Substitutions in a helical minibinder against a PRC-barrel domain-containing protein

A phenylalanine in a loop of the target, a PRC-barrel domain-containing protein, is the most distinctive residue of this site, and both helices of the 64-residue starting binder lean on it. All structures and outcomes described here come from structure prediction, and binding has not been measured.

Target sequence: MSGSTKGDSVENIMWEYQENSGHWAGADLTGYKVEASDGHIGKVDKHSEDVDARYIVVDTGPWIFGKHVLLPAGTVASIDTANETIHVSRTKEEIKNSPEFDKDKHTGDADYHQRVGSYYSDSRTGY

Starting binder sequence: NESPEEEFLRRVLFEGLMAYAFYWYLDYTGSLEEARKEFEEELPEIEKNAREYIDKIIEKLKAQ

Predicted complex (target, then binder):
């Protein structure tokens, strides 16, 4: 009998791919298109498959010139391998208002990850 | 008031960013027709974002 612990909170779920997202171990998501619920976000620049810290980093192109955004795996609704497209369950405005990502400082930064996880857990769709 | 050099830089950067943005849509959609349609739909936002980015570039140059 498996036991649930308080460590399985909504915030912990934010750093894991949902079971029905289509993600699989070893997937190379680099270069995939990323679509918000209301338009194009950009293309995947890199992604993390670390335990408890799964996410994608997206190059936003002309949407926010010169910027990248970090999206925790929990924001991913589906991965369409045939079209190399990731659909996220957030709007462009929600993503634009997320804690600003500095790719040189925030990759692997526990404080930043905690802030981002809290942000998306509070704004989770379907609530 | 901007100098003639700043006005020139803004124009060149803006034209470059618009070309980059259109090519981004062409690459993203894989279709000239869809790229044109989507680029035109988003153009007001793209122009606004480009001018904000150019403002930051010029601000940094003037601080040096």
């Amino acid at each position: 009998m498996s036991g649930s612990t308080k460590g399985d909170s909504v915030e912990n779920i934010m750093w894991e791919y949902q079971e029905n997202s289509g993600h699989w171990a070893g997937a190379d998501l680099t270069g995939y298109k990323v679509e918000a619920s209301d338009g194009h976000i950009g293309k995947v620049d890199k992604h993390s498959e670390d335990v408890d810290a799964r996410y994608i980093v997206v190059d936003t192109g002309p949407w926010i010139f010169g910027k990248h955004v970090l999206l925790p795996a929990g924001t991913v609704a589906s991965i369409d391998t045939a079209n190399e497209t990731i659909h996220v369950s957030r709007t462009k405005e929600e993503i634009k208002n997320s804690p600003e990502f500095d790719k040189d400082k925030h990759t692997g930064d526990a404080d930043y990850h905690q802030r981002v996880g809290s942000y998306y857990s509070d704004s989770r769709t379907g609530y | 008031n901007e100098s003639p050099e700043e006005e020139f830089l803004r124009r060149v950067l803006f034209e470059g960013l618009m070309a980059y943005a259109f090519y981004w849509y062409l690459d993203y959609t894989g279709s000239l027709e869809e790229a044109r349609k989507e680029f035109e739909e988003e153009l007001p936002e793209i122009e606004k974002n480009a001018r904000e980015y150019i403002d930051k570039i010029i601000e940094k140059l003037k601080a040096q």

That phenylalanine, target Phe65, meets binder Leu17 and Tyr20 on the first helix and Ile46, Asn49, Ala50 and Tyr53 on the second. Further along the first helix, Ala21, Trp24 and Tyr25 cover target Pro62, while Asp27 forms a salt bridge with target Lys43. All substitutions are in the binder, and each trial is compared with the working design, the best so far.

Trial 1 combines Tyr20Ala, Glu42Lys and Ala50Pro and scores far below the starting design. No binding pose is predicted with confidence. Alanine removes the ring that lay against target Gly61 and Phe65, and proline probably distorts the second helix where it meets Phe65. Position 42 had no stable contact.

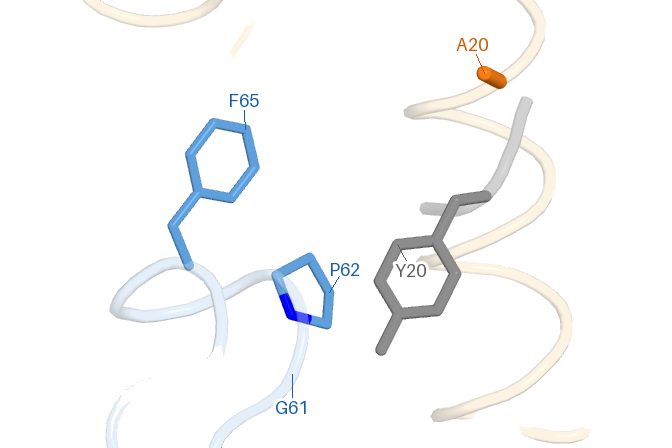
Tyr20Ala beside target Gly61, Pro62 and Phe65, with the old side chain in gray, the new one in orange and target residues in blue. Only one of the repeated predictions is pictured each time, with dashes for its possible hydrogen bonds; some don't hold up in repeat predictions, and the text doesn't count them.

In trial 2, Tyr20Asn, Ala21Asp and Glu42His are predicted to be severely damaging. The pose is again uncertain. Polar groups now replace side chains that covered target Gly61, Pro62 and Phe65, and burying them on this nonpolar patch is likely to be costly.

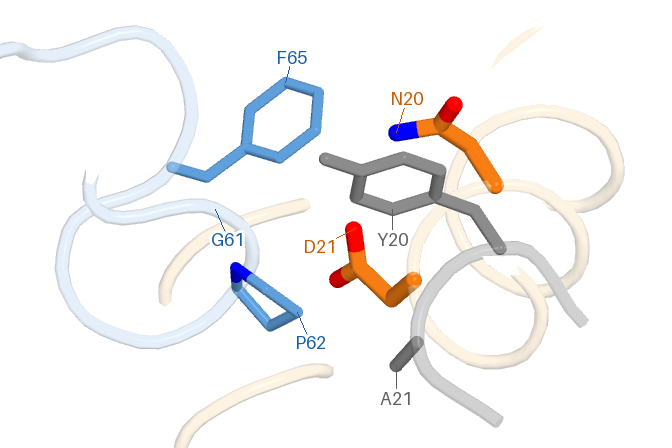
Ala21Asp and Tyr20Asn near target Gly61, Pro62 and Phe65.

Trial 3 introduces Ala21Met, Tyr28Phe and Glu42Gln, and predicted affinity is far lower. Without a reliable pose, the cause is open. Methionine may crowd target Pro62, while phenylalanine lacks the hydroxyl available to Tyr28, which hydrogen-bonded to target Glu35 and the Val34 backbone.

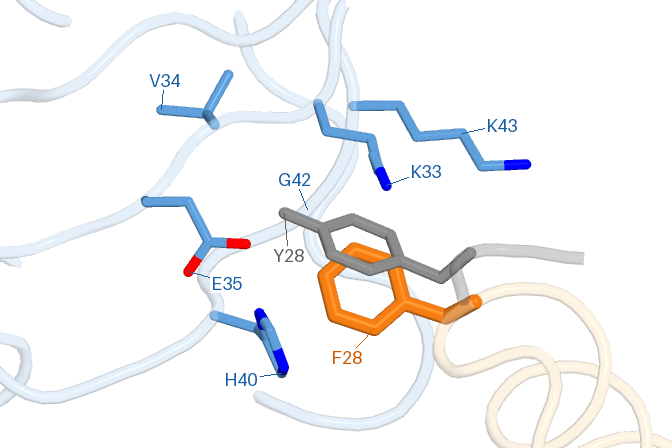
Tyr28Phe near target Lys33, Val34, Glu35 and His40.

Trp24Pro, Glu38Asn and Ile46Arg, in trial 4, score far below the working design. No dependable complex emerges. Proline strips away the ring spanning target His40, Gly42, Gly61 and Pro62 and may kink the first helix. Arginine puts a charge where isoleucine touched Phe65, and the Glu38 hydrogen bond to target His40 is also at risk.

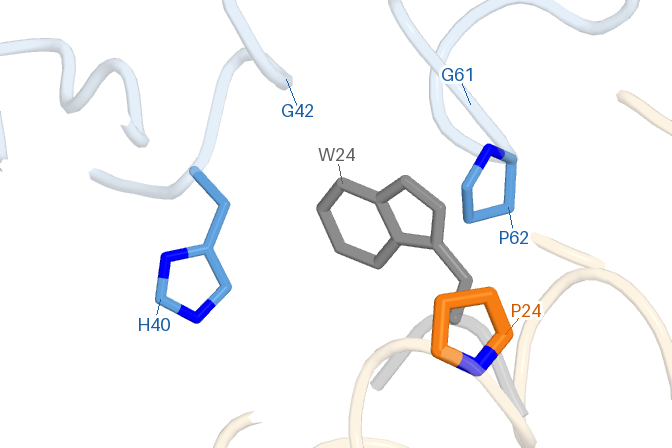
Trp24Pro, laid onto the earlier design's pose, near target His40, Gly42, Gly61 and Pro62.

Trial 5 brings Trp24Tyr, Tyr25Val and Phe39Tyr, and predicted affinity is higher. Where tryptophan only packed, Tyr24 hydrogen-bonds to the backbone of target Lys43 and Asp59 while resting on Gly61, Pro62 and Trp63. Val25 gives up the contacts with target His40 and Pro62, and position 39 stays off the interface. The second helix also engages further: Ile46 and Asn49 reach target Pro62, and Glu45 forms a salt bridge with target Lys92. This becomes the working design.

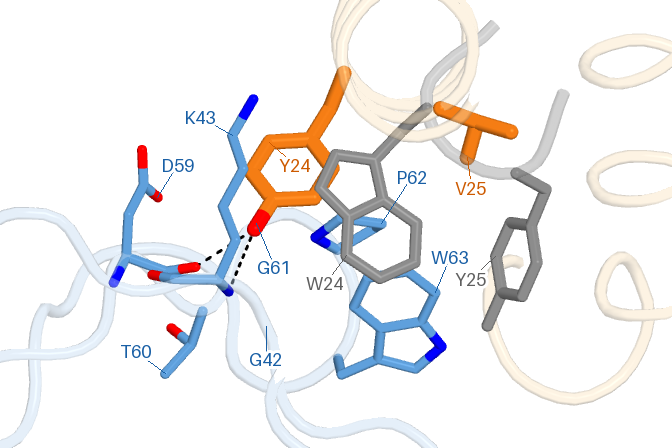
Trp24Tyr and Tyr25Val near target Lys43, Asp59, Pro62 and Trp63.

Trial 6, with Tyr24Trp and Tyr39Phe, scores below the working design. Tryptophan covers much the same surface but loses both backbone hydrogen bonds, and the Glu45 salt bridge disappears. Since position 39 makes no stable contact, the Tyr24 hydroxyl is the likelier explanation, although it is not tested alone.

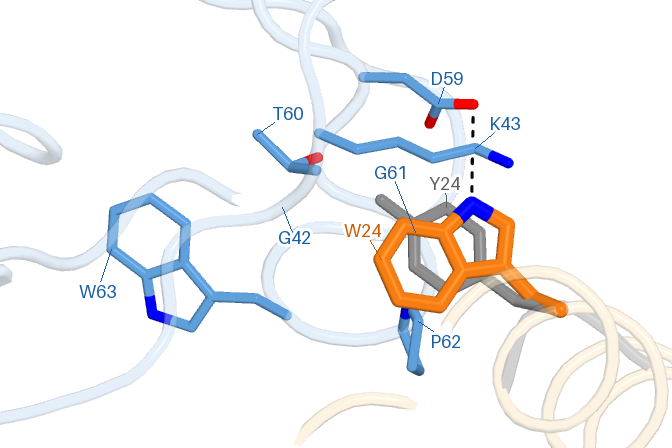
Tyr24Trp near target Lys43, Asp59, Gly61 and Pro62.

For trial 7, Tyr24Asn, Ile46Phe and Asn49Thr give a much lower predicted affinity. The binder cannot be placed with confidence. Asparagine is probably too short to stand in for Tyr24, phenylalanine may crowd target Pro62 and Phe65, and threonine may miss the backbone of target Pro62 and Trp63, to which Asn49 hydrogen-bonded.

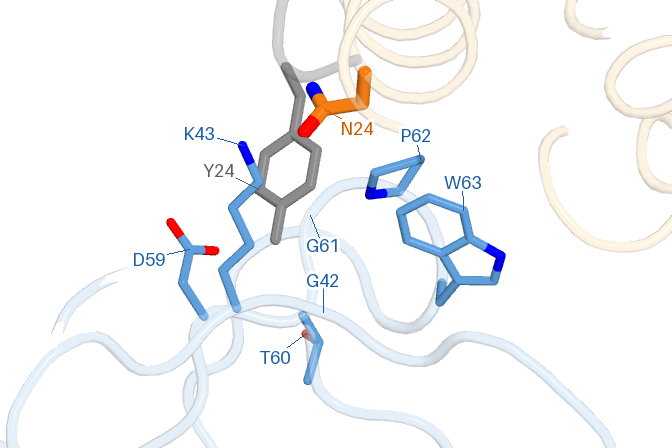
Tyr24Asn near target Lys43, Asp59, Gly61 and Pro62.

Glu34Ala, Ala35Gly and Glu59Ala, in trial 8, are predicted to be tolerated, with little net change. None of these second-helix positions holds a contact before or after, although Tyr24 stops packing on target Lys43. The substitutions are not retained.

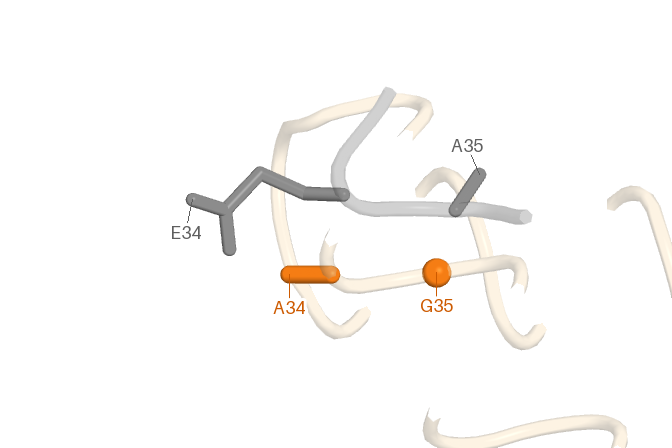
Glu34Ala and Ala35Gly, with no target residue close enough to be drawn.

Trial 9 tests Tyr28Glu, Asn49Arg and Ala50Met and scores far below the working design. The pose is unresolved. Glutamate replaces a ring that lay on target Lys33, Lys43 and Trp63, while two long side chains replace compact ones beside Phe65, plausibly disrupting the Asn49 hydrogen bonds.

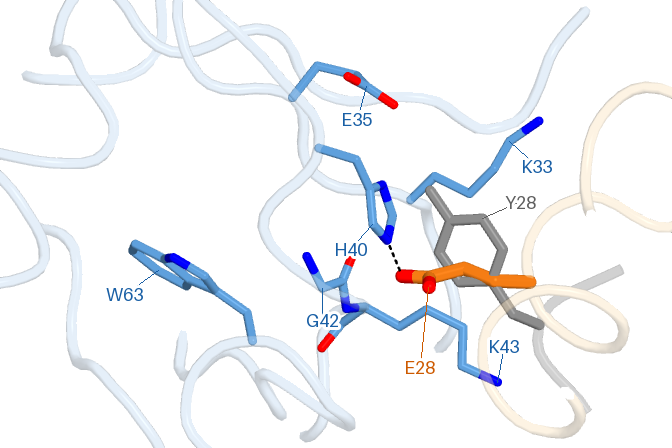
Tyr28Glu near target Lys33, Glu35, Lys43 and Trp63.

With Tyr28Leu and Asn49Leu in trial 10, predicted affinity is lower. Leu28 keeps target Lys33 but loses Lys43 and Trp63. Leu49 touches target Trp63 and Phe65 but has no amide to hydrogen-bond with the loop backbone, and binder Ile46 slips off Phe65. Either substitution could be responsible.

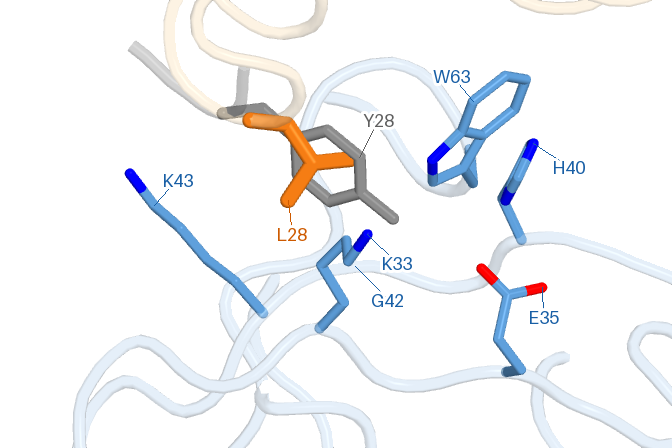
Tyr28Leu near target Lys33, Lys43 and Trp63.

Trial 11, Glu2Asp with Glu41Lys, scores about level with the working design. Neither the N-terminal loop position nor the second-helix position engages the target, so even a charge reversal has little effect. Neither substitution is kept.

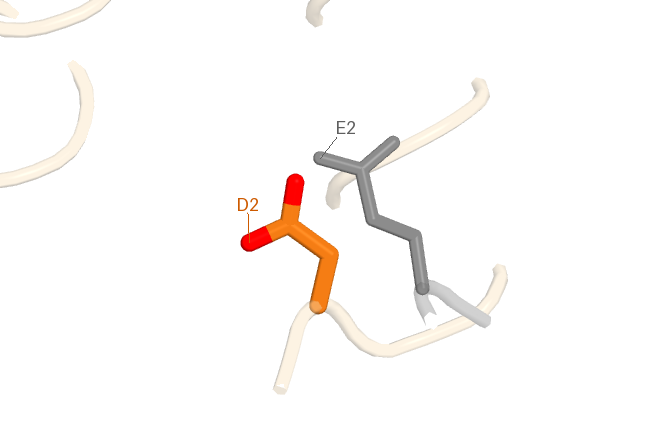
Glu2Asp, with no target residue close enough to be drawn.

In trial 12, Phe8Glu, Ala35Gly and Glu41Lys are predicted to be advantageous. None of the three holds a target contact, so direct interactions do not explain the gain. Elsewhere, binder Asp27 gains a backbone hydrogen bond with target Lys43 and binder Glu42 a hydrogen bond to target Trp63, while Tyr24 loses some packing. Only Phe8Glu is absent from the earlier neutral trials, but it is not isolated here. All three enter the working design.

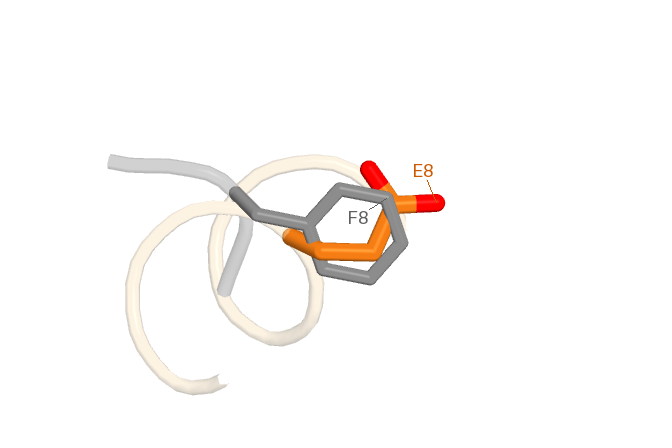
Phe8Glu, with no target residue close enough to be drawn.

Trial 13 combines Tyr20Phe, Tyr28Arg and Glu38Met and scores below this working design. Phe20 preserves the contacts with target Gly61 and Phe65. Arg28 forms a salt bridge with target Glu35 and hydrogen bonds to His40 and Gly42, but loses Lys43 and Trp63. Met38 touches target His40 and Trp63 without glutamate's hydrogen bond to His40. The new contacts apparently do not repay these losses.

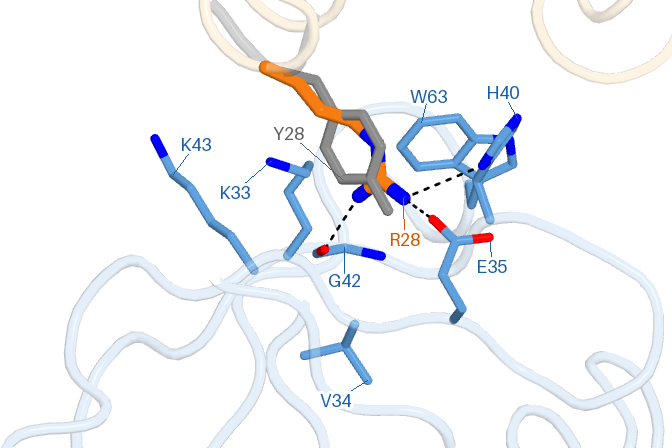
Tyr28Arg near target Lys33, Glu35, His40 and Gly42.

Tyr24Lys, Glu42Tyr and Glu45Lys, in trial 14, are predicted to be strongly damaging. Lys24 retains only target Pro62, forfeiting both backbone hydrogen bonds. Tyr42 rests on target Trp63 instead of hydrogen-bonding to it and leaves His40. Lys45 cannot pair with the like-charged target Lys92 and merely grazes Glu93.

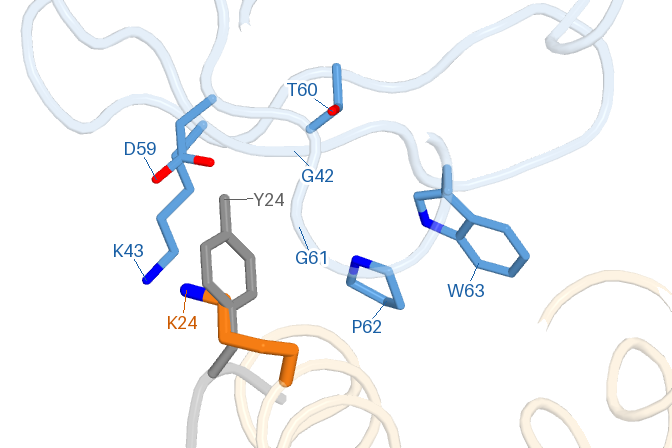
Tyr24Lys near target Lys43, Asp59, Pro62 and Trp63.

Trial 15 restores two starting residues through Val25Tyr and Gly35Ala, and predicted affinity is far lower. Valine had by now settled against target Trp63, whereas tyrosine lies on Pro62. Binder Tyr24 trades its backbone hydrogen bonds for one to target His40, and Tyr20 leaves target Gly61. Position 35 remains out of contact, which suggests that the bulk at 25 displaces its neighbor from a better position.

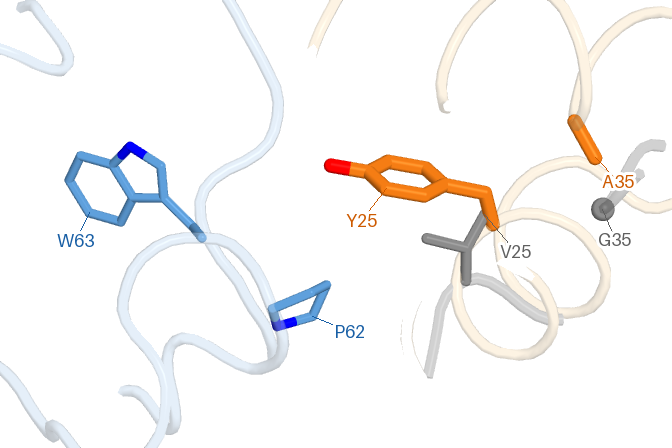
Val25Tyr and Gly35Ala, shown with target Pro62 and Trp63.

Trial 16 pairs Tyr28Met with Lys56Glu and scores above the working design. Met28 keeps target Lys33 and Trp63 but sheds tyrosine's other contacts, including the hydrogen bonds to Val34 and Glu35. Binder Tyr24 regains its packing on target Lys43 and Asp59, perhaps because flexible methionine leaves it room. Position 56 has no stable contact, though its lysine lay near target Lys67 in the starting design, so glutamate may ease repulsion. Both substitutions are kept, and their effects cannot be separated.

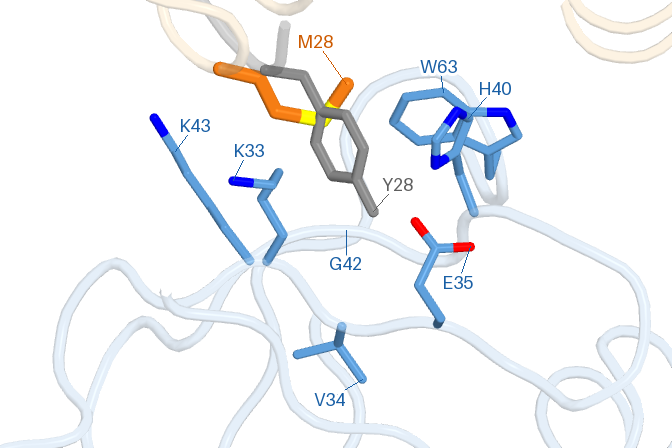
Tyr28Met near target Lys33, Val34, Glu35 and Trp63.

This design is the best overall and scores far above the start, with a confidently predicted interface. It carries Phe8Glu, Trp24Tyr, Tyr25Val, Tyr28Met, Ala35Gly, Phe39Tyr, Glu41Lys and Lys56Glu.

Final binder sequence: NESPEEEELRRVLFEGLMAYAFYYVLDMTGSLEEGRKEYEKELPEIEKNAREYIDEIIEKLKAQ

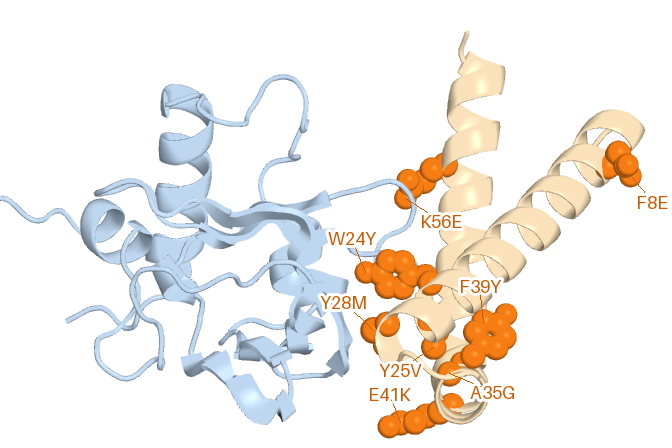
The final complex, with the target in pale blue, the binder in pale orange and side chains that differ from the start as orange spheres.

The predictions favor a binder that surrounds the target's Gly61 to Phe65 loop with nonpolar surface while hydrogen-bonding to exposed backbone. Binder Leu17, Tyr20, Ile46, Ala50 and Tyr53 enclose Phe65, and the small Ala21 meets Pro62. Position 24 is best served by tyrosine, which offers both a ring and a hydroxyl, with a compact valine beside it at 25. Asparagine suits position 49, and methionine suits 28, against target Lys33 and Trp63. Acidic side chains complete the rim, with binder Asp27, Glu45 and Glu52 pairing with target Lys43, Lys92 and Lys96, and binder Glu38 and Glu42 hydrogen-bonding to target His40 and Trp63.

With the caution that every substitution is tested alongside others, the predictions disfavor proline in the interface helices, loss of the ring at 20 or 24, bulk at 21, 25 or 50, charge against the nonpolar loop, loss of the amide at 49, and lysine facing target Lys92.